The target is a winged helix-turn-helix domain-containing protein, possibly just one domain of it. Its binding site combines a helical face with neighboring strands and loops, and the binder is a nanobody.

Target sequence: MNGYYVLPILHEDRLIGRIDPKMDRKTGVLHINNIYHEKDASMTHRTGKQIASAIEDLGMFLGAKKIETPRTVPEGWRKALKEL

Starting nanobody: QVQLQESGGGLVQAGGSLRLSCAASGSTFSSYGMGWYRQAPGKQRELVAHSLSDDYIDYADSVKGRFTISRDNAKNTVYLQMNSLKPEDTAVYYCNALDPYNIGRPRNYWGQGTQVTVSS

Modelled complex:
């Protein structure tokens, strides 16, 4: 992805986290290399599901066949992100 | 909320050209991913072209070299220039916008579609 390696995650226009997506066009895999949270971000399962949905939407937009998440993710979002 | 309005479709002979436009309203779309999809009768909707940024543009293999996506951020408009049209390009063309940043609200927006018919 040219230009930016880290994309902000906003909830109601407030920064809550950042992701590092990289689309591998040869394999069709969208790699989320890192997922970071801001200090005061909501660490709920509901927020995790919303982030997972946003990543899925990005994958669909980019034509990804598969989405891979990093092994280490913010704890409060981990369960939702594993279900991607 | 973003609203999308396509225009520029029509009937054209094979080998001809058309320029589709998609005007966005309700929000500034400069940070949005923008794309064009098409759906022929009895077929699934398929990606034609998308742009996440000025430097991140991709095309379906079937249209590479013939179609060009571009955008005019000052007018909140995305374009699809279609050259060397073939009968197999006949479809309803849909504009799509993705807000890649915000969660907890609708992120995907679709236009109503514009018909492109390419006659032999």
């Amino acid at each position: 992805m040219n230009g930016y390696y880290v994309l902000p995650i906003l909830h109601e226009d407030r920064l809550i986290g950042r992701i590092d997506p990289k689309m591998d066009r040869k394999t069709g895999v969208l790699h989320i290399n890192n997922i970071y949270h801001e200090k005061d971000a909501s660490m709920t399962h509901r927020t995790g599901k919303q982030i997972a949905s946003a990543i899925e939407d990005l994958g669909m937009f980019l034509g990804a066949k598969k989405i891979e998440t990093p092994r280490t993710v913010p704890e409060g979002w981990r369960k939702a992100l594993k279900e991607l | 909320q973003v609203q999308l309005q396509e225009s520029g479709g029509g009937l054209v002979q094979a080998g001809g050209s058309l320029r589709l436009s998609c005007a966005a309203s309700g929000s500034t779309f400069s940070s949005y991913g923008m794309g064009w999809y098409r759906q022929a009768p009895g077929k699934q909707r398929e990606l034609v072209a998308h742009s996440l940024s000025d430097d991140y543009i991709d095309y379906a293999d079937s249209v590479k070299g013939r179609f060009t996506i571009s955008r005019d951020n000052a007018k909140n408009t995305v374009y699809l220039q279609m050259n060397s049209l073939k009968p197999e390009d006949t479809a309803v063309y849909y504009c799509n916008a993705l807000d890649p940043y915000n969660i907890g609200r609708p992120r995907n927006y679709w236009g109503q579609g514009t018909q492109v018919t390419v006659s032999s």

Every binding verdict here rests on a modelled complex, so structures and outcomes alike are computed rather than measured. Residues are numbered sequentially along each chain, not by an antibody scheme. All swaps are in the binder, and each mutant is built from and compared with the best design so far.

## Mutant 1

Problem: Binder L52 in CDR2 rests on target F61. Binder I103 in CDR3 touches target I9, H11, I16, Q50 and I51 and shares a backbone hydrogen bond with L10. Is L52→G + I103→Y predicted to outperform the starting design?

Solution: No, it is predicted to underperform badly, and no reliable complex emerges. Glycine removes a hydrophobic side chain and tyrosine may crowd its neighbors, so either could contribute.

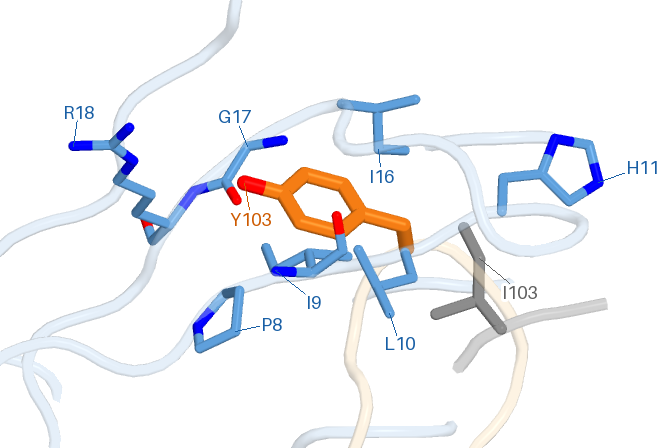
I103→Y is overlaid on the earlier pose, with the old side chain gray, the new one orange and target residues, including L10, H11 and I16, blue. Only one of the repeated predictions is pictured each time, with dashes for its possible hydrogen bonds; the discussion ignores those that don't recur across predictions.

## Mutant 2

Problem: Binder D58 forms a salt bridge with target R25, while binder R107 forms one with target D57 and touches A54. After D58→Y + R107→V, does the nanobody bind more or less avidly?

Solution: Less avidly, the prediction suggests. The new contacts are uncertain, but each swap removes a charge that complements the target, a plausible cost.

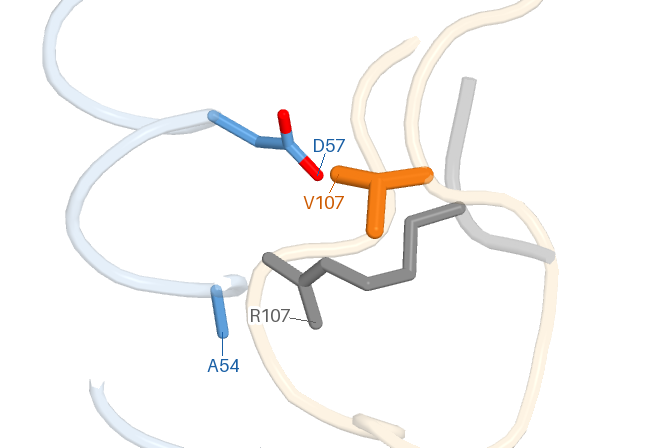
R107→V is shown with target A54 and D57.

## Mutant 3

Problem: Binder G104 grazes target H11 and Q50, and binder R107 pairs with target D57. How does G104→N + R107→T look for binding?

Solution: Poor: predicted binding deteriorates, and the model cannot place the nanobody with confidence. Threonine cannot replace arginine's salt bridge, though the asparagine may also matter.

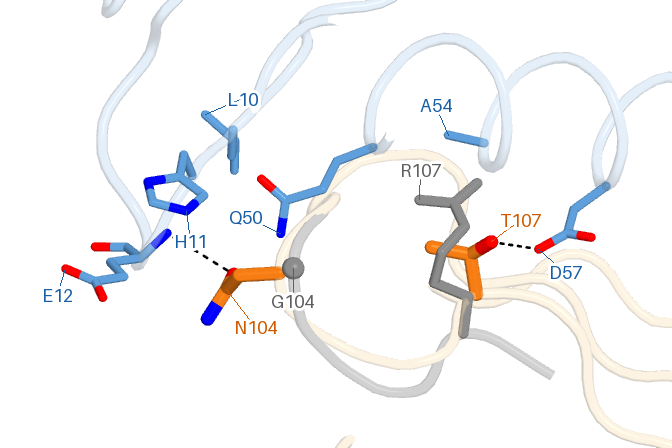
G104→N + R107→T appears with target H11, Q50, A54 and D57.

## Mutant 4

Problem: Binder G35 in CDR1 lightly brushes target F61. Binder N102 touches target L10 and hydrogen-bonds to the backbone of D13. Is G35→R + N102→D affinity-enhancing, affinity-reducing or neutral?

Solution: It is computed to be affinity-reducing, with no dependable pose. Arginine may be too bulky near target F61, or aspartate may be repelled by target D13.

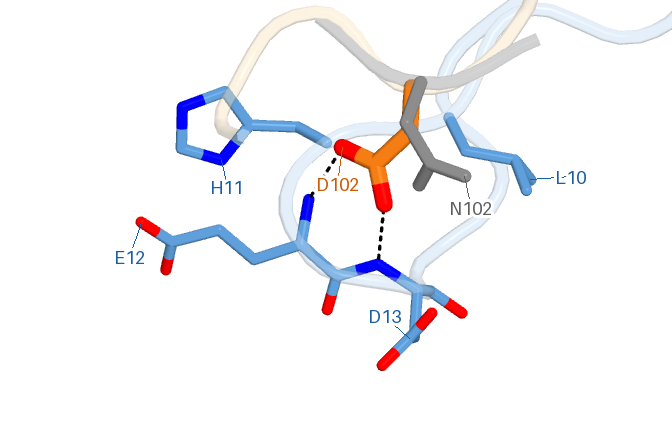
N102→D is shown beside target L10 through D13.

## Mutant 5

Problem: Binder N96 only just reaches target F61, whereas binder L98 lies against the target helix at D57, L58 and F61. Does N96→V + L98→G improve recognition?

Solution: No, predicted recognition worsens greatly, leaving the binding geometry unresolved. Losing leucine's hydrophobic cover of the helix is a likely cause, although the swaps are not separated.

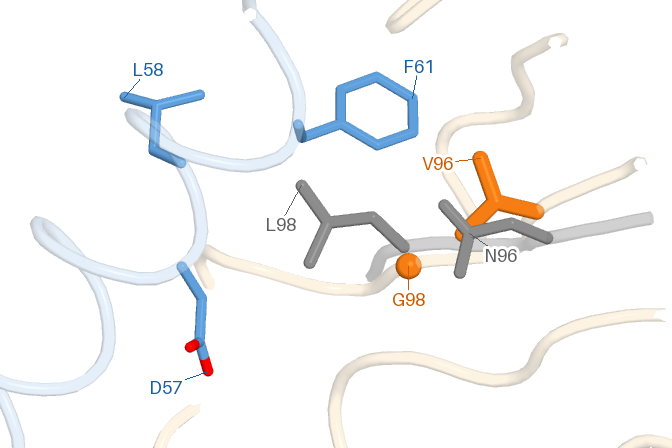
N96→V + L98→G appears with target D57, L58 and F61.

## Mutant 6

Problem: Binder L52 contacts target F61, and binder G104 skims target H11 and Q50. Does L52→V + G104→H disrupt association?

Solution: No, modelled association is essentially unaffected. Valine still meets target F61, and histidine lies against target H11 and E12. A smaller hydrophobic residue seems adequate at binder position 52 in this pairing. The starting design remains the best so far.

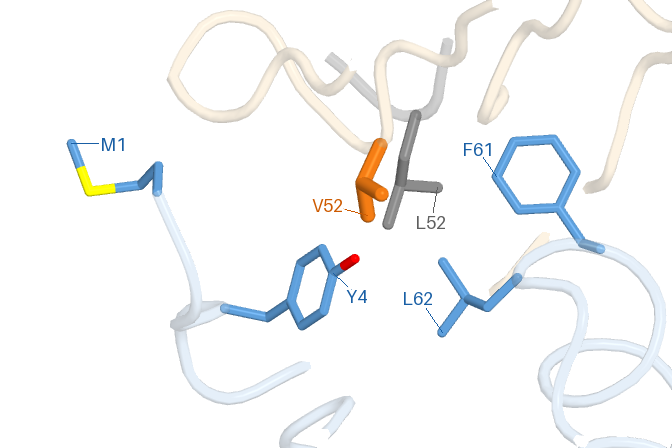
L52→V is shown with target M1, Y4, F61 and L62.

## Mutant 7

Problem: Binder L52 leans on target F61, and binder R107 meets target A54 and D57. Does L52→Y + R107→E outperform the best design so far?

Solution: No, it falls far behind in predicted binding and finds no convincing pose. Glutamate would put a negative charge near target D57, probably turning attraction into repulsion. Tyrosine's bulk may add to the cost.

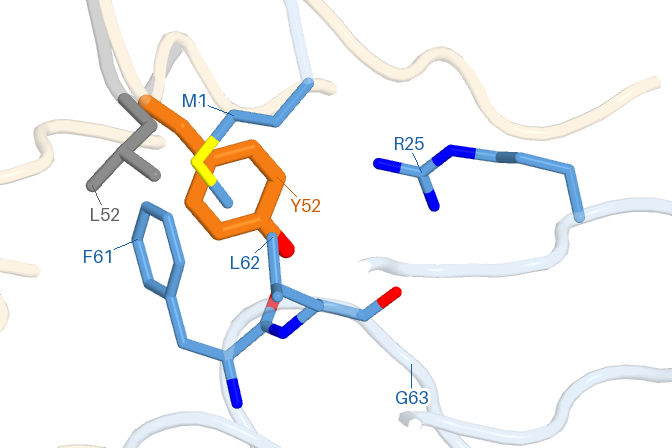
L52→Y is overlaid on the earlier pose near target R25, F61 and L62.

## Mutant 8

Problem: Binder G33 in CDR1 makes marginal contact with target F61. After G33→S, is binding more or less avid?

Solution: Less avid, according to the model. Without a trustworthy pose, contacts cannot explain this. The position may need glycine's small size or backbone freedom.

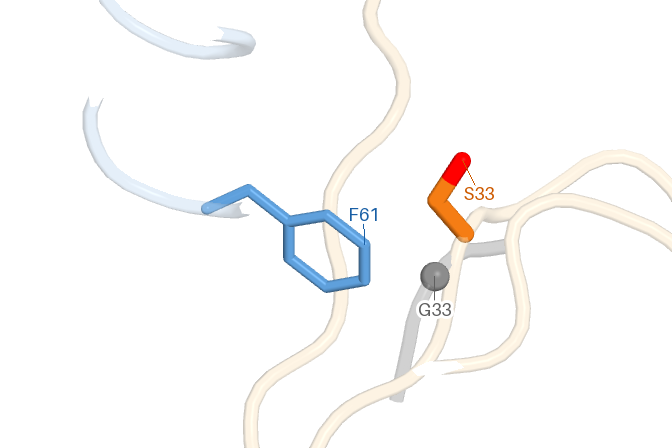
G33→S is shown beside target F61.

## Mutant 9

Problem: Binder F29 has no consistent target contact. Binder H50 touches target F61 and L62 and hydrogen-bonds to the F61 backbone. How does F29→I + H50→M look for binding?

Solution: Promising: predicted binding improves, and both swaps are carried forward. Binder M50 keeps both neighbors without the hydrogen bond, I29 still makes no steady contact, and R107 gains a hydrogen bond to the backbone of target S53. Flexible methionine may fit the helix better, but an indirect effect of I29 is also possible.

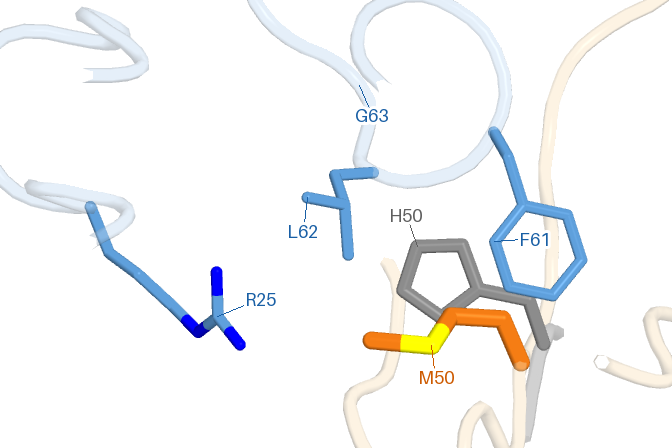
H50→M appears with target R25, F61, L62 and G63.

## Mutant 10

Problem: Binder L98 covers target D57, L58 and F61, while binder N108 grazes D57. Classify L98→A + N108→D as affinity-enhancing, affinity-reducing or neutral.

Solution: Strongly affinity-reducing in the prediction, with no settled arrangement. Alanine is probably too short to replace leucine, and the added aspartate may repel target D57.

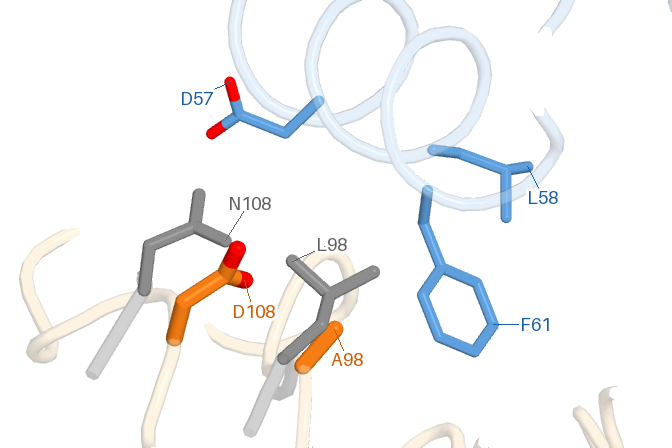
L98→A + N108→D is shown with target D57, L58 and F61.

## Mutant 11

Problem: Binder L52 touches target F61, and binder R105 forms a salt bridge with target D13. Does L52→V + R105→W confer improved recognition?

Solution: No, computed recognition worsens sharply, and the new contacts cannot be assigned. Since valine is tolerated in mutant 6, suspicion falls on tryptophan, which trades a matching charge for bulk. The two backgrounds differ, however.

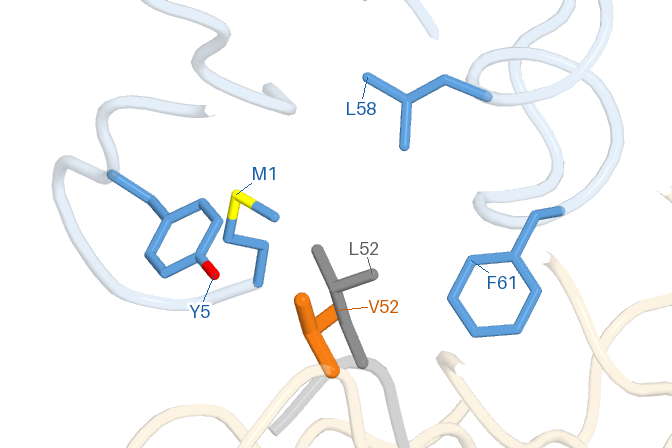
L52→V appears with target M1, Y5, L58 and F61.

## Mutant 12

Problem: Binder Y101 lies on target P8 and L10, sharing a backbone hydrogen bond with L10. Does Y101→M disrupt association?

Solution: No, predicted association is greatly promoted, and M101 joins the best design so far. It keeps the backbone bond and now reaches target L7, I9, I19, A54 and I55. The slender side chain apparently enters a hydrophobic pocket between strands and helix that the ring does not.

Elsewhere, binder S53 gains contact with target Y5, and binder N102 touches target E12 and bonds to its backbone. Binder I103 loses target I9, and binder R107 loses its bond to the backbone of target S53.

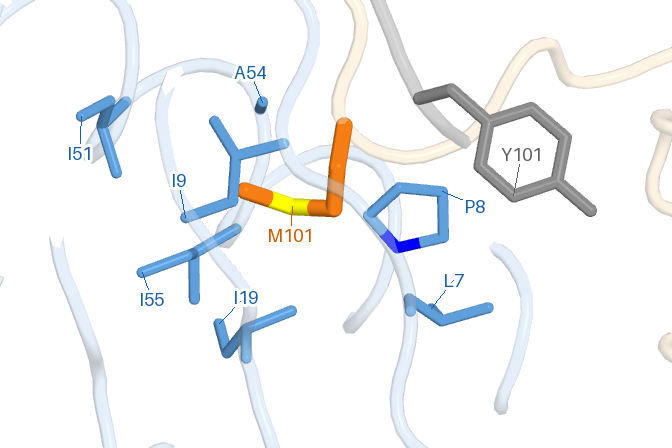
Y101→M is shown with target L7, I9, I19, A54 and I55.

## Mutant 13

Problem: Binder D58 pairs with target R25. Binder R107 pairs with target D57, touches A54 and hydrogen-bonds to target S53. Does D58→S + R107→Y outperform the best design so far?

Solution: No, it is predicted to underperform by a wide margin, with no credible placement. As in mutant 2, removing two salt bridges is the likely reason, though their shares are unknown.

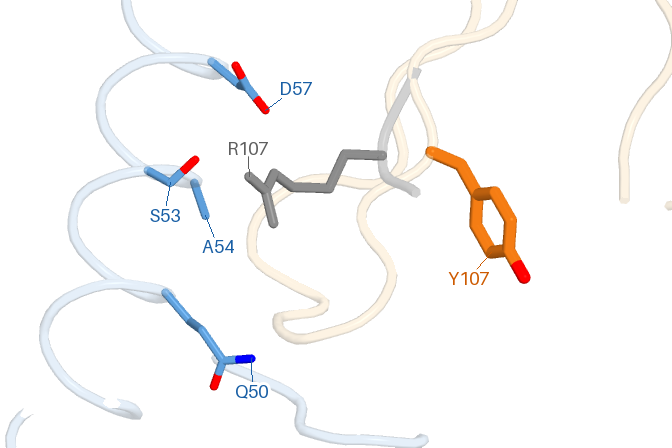
R107→Y appears with target Q50, S53, A54 and D57.

## Mutant 14

Problem: Binder I103 sits among target H11, I16, Q50 and I51, its backbone bonded to L10. After I103→Y alone, does the nanobody bind more or less avidly?

Solution: Less avidly, by prediction. Tyrosine keeps those contacts, rests against target L10 and adds a backbone bond to target E12. Binder N102 trades its packing against E12 for hydrogen bonds to target D13, while binder D99 comes close to that same acidic residue. Repulsion or strain in the loop may outweigh the added contacts.

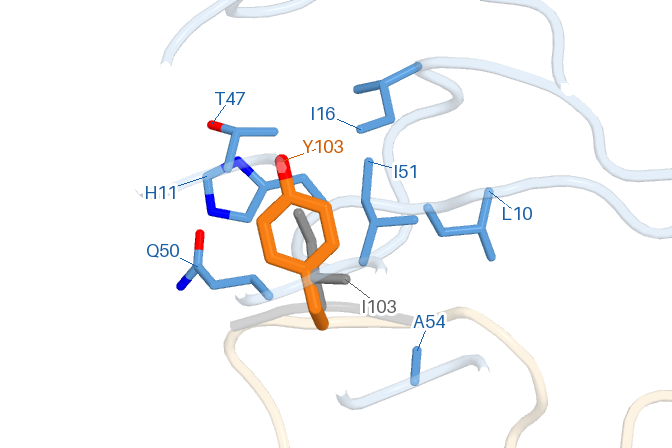
I103→Y is shown with target L10, H11, I16, Q50 and I51.

## Mutant 15

Problem: Binder M50 contacts target F61 and L62, and binder P100 brushes target L7 and P8. How does M50→K + P100→K look for binding?

Solution: Unremarkable: predicted binding is about the same, and neither swap is kept. Binder K50 retains both neighbors and hydrogen-bonds to their backbones, K100 rests on target L7, and binder S53 loses target Y5. Lysine's long carbon chain may stand in for methionine, or gains and losses may cancel.

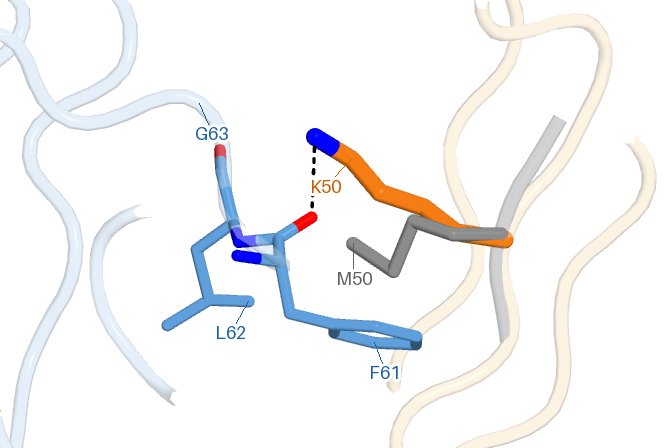
M50→K appears with target F61, L62 and G63.

## Mutant 16

Problem: Binder I103 spans target H11, I16, Q50 and I51, while binder R107 engages target S53, A54 and D57. Is I103→G + R107→F affinity-enhancing, affinity-reducing or neutral?

Solution: It is modelled as severely affinity-reducing, and the pose is indeterminate. Giving up hydrophobic packing and a salt bridge together probably leaves CDR3 poorly anchored.

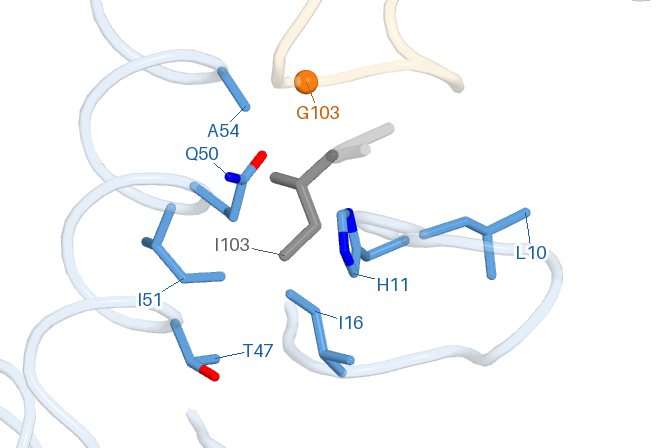
I103→G is shown with target H11, I16, Q50 and I51.

## Mutant 17

Problem: In CDR2, binder S53 touches target Y5, and binder Y56 touches target M1 and L62. Does S53→M + Y56→D improve recognition?

Solution: Yes, predicted recognition improves, and both swaps are kept. Binder D56 meets target G3, hydrogen-bonds to Y5 and forms a salt bridge with R25, whereas binder M53 hardly reaches target L7. Contact with target L62 passes from binder M50 to L52. Aspartate's polar partnerships offer a plausible explanation, but neither swap is tested alone.

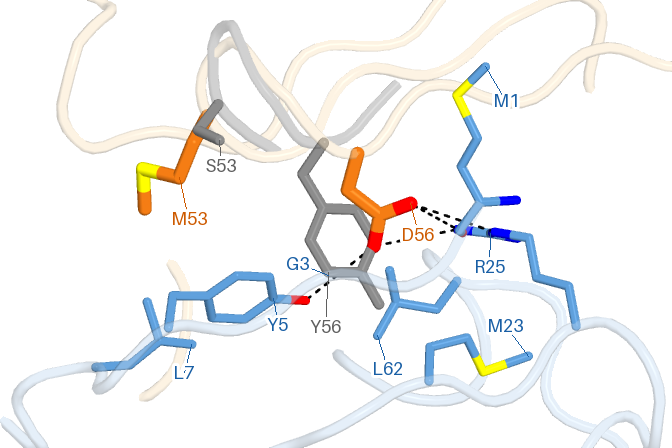
S53→M + Y56→D appears with target G3, Y5, L7 and R25.

## Mutant 18

Problem: Binder M101 nestles against target I9, I19, A54 and I55. Binder N102 touches target L10 and E12, bonding to the E12 backbone. Does M101→F + N102→D disrupt association?

Solution: Yes, predicted association is heavily disrupted. Binder F101 keeps the backbone bond to target L10 but lies on L7, P8 and L10, much like the original tyrosine. Binder D102 still touches L10 but loses target E12 and sits near the like-charged D13. Binder R105 also loses E12, while binder M50 and L98 regain target L62 and D57, respectively. The vacated pocket and charge repulsion may both contribute.

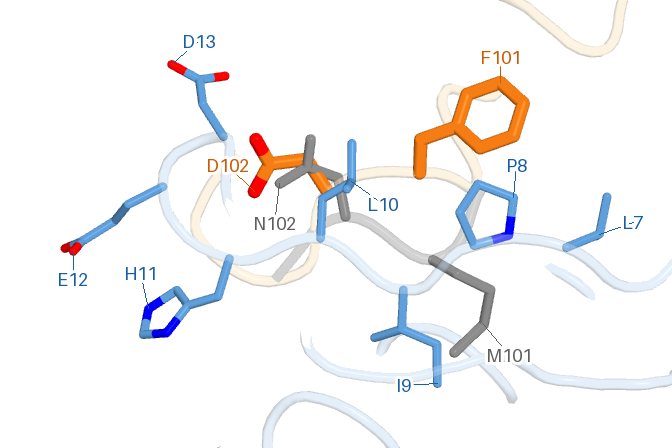
M101→F + N102→D is shown with target L7 through D13.

## What this target wants

The best design overall is mutant 17, which carries F29→I + H50→M + S53→M + Y56→D + Y101→M. It is predicted to bind far better than the start, with a confidently modelled interface.

Final sequence: QVQLQESGGGLVQAGGSLRLSCAASGSTISSYGMGWYRQAPGKQRELVAMSLMDDDIDYADSVKGRFTISRDNAKNTVYLQMNSLKPEDTAVYYCNALDPMNIGRPRNYWGQGTQVTVSS

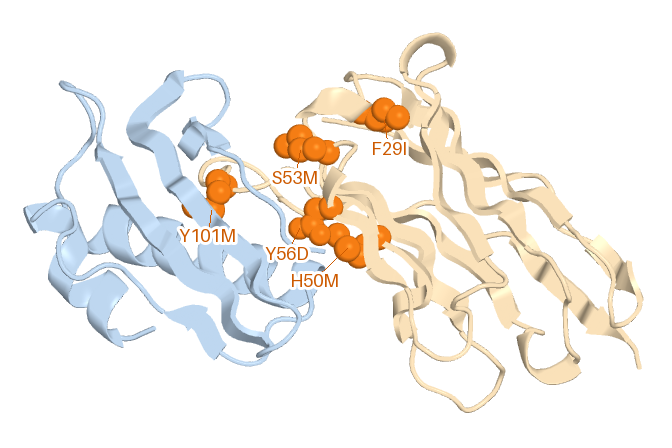
The whole final complex shows the target in pale blue and the binder in pale orange, with side chains that differ from the start as orange spheres.

The predictions favor a CDR3 whose backbone pairs with target L10 and whose nonaromatic, hydrophobic side chains fit between the strands and helix. Single swaps support methionine at binder position 101 and isoleucine at 103 over tyrosine. Around target F61, the models favor binder L98, glycine at 33, a modest aliphatic residue at 52 and a long, flexible side chain at 50.

Complementary charges surround this core: binder D56 and D58 face target R25, binder R105 faces target D13, and binder R107 faces target D57. Neutral binder N102 suits the target's acidic loop at E12 and D13.

The predictions argue against aromatic rings at binder positions 101 and 103 and against enlarging G33. With less certainty, because the evidence comes from paired swaps, they also disfavor shortening binder L98 or I103, placing an acid at 102, and removing or reversing the salt-bridging charges.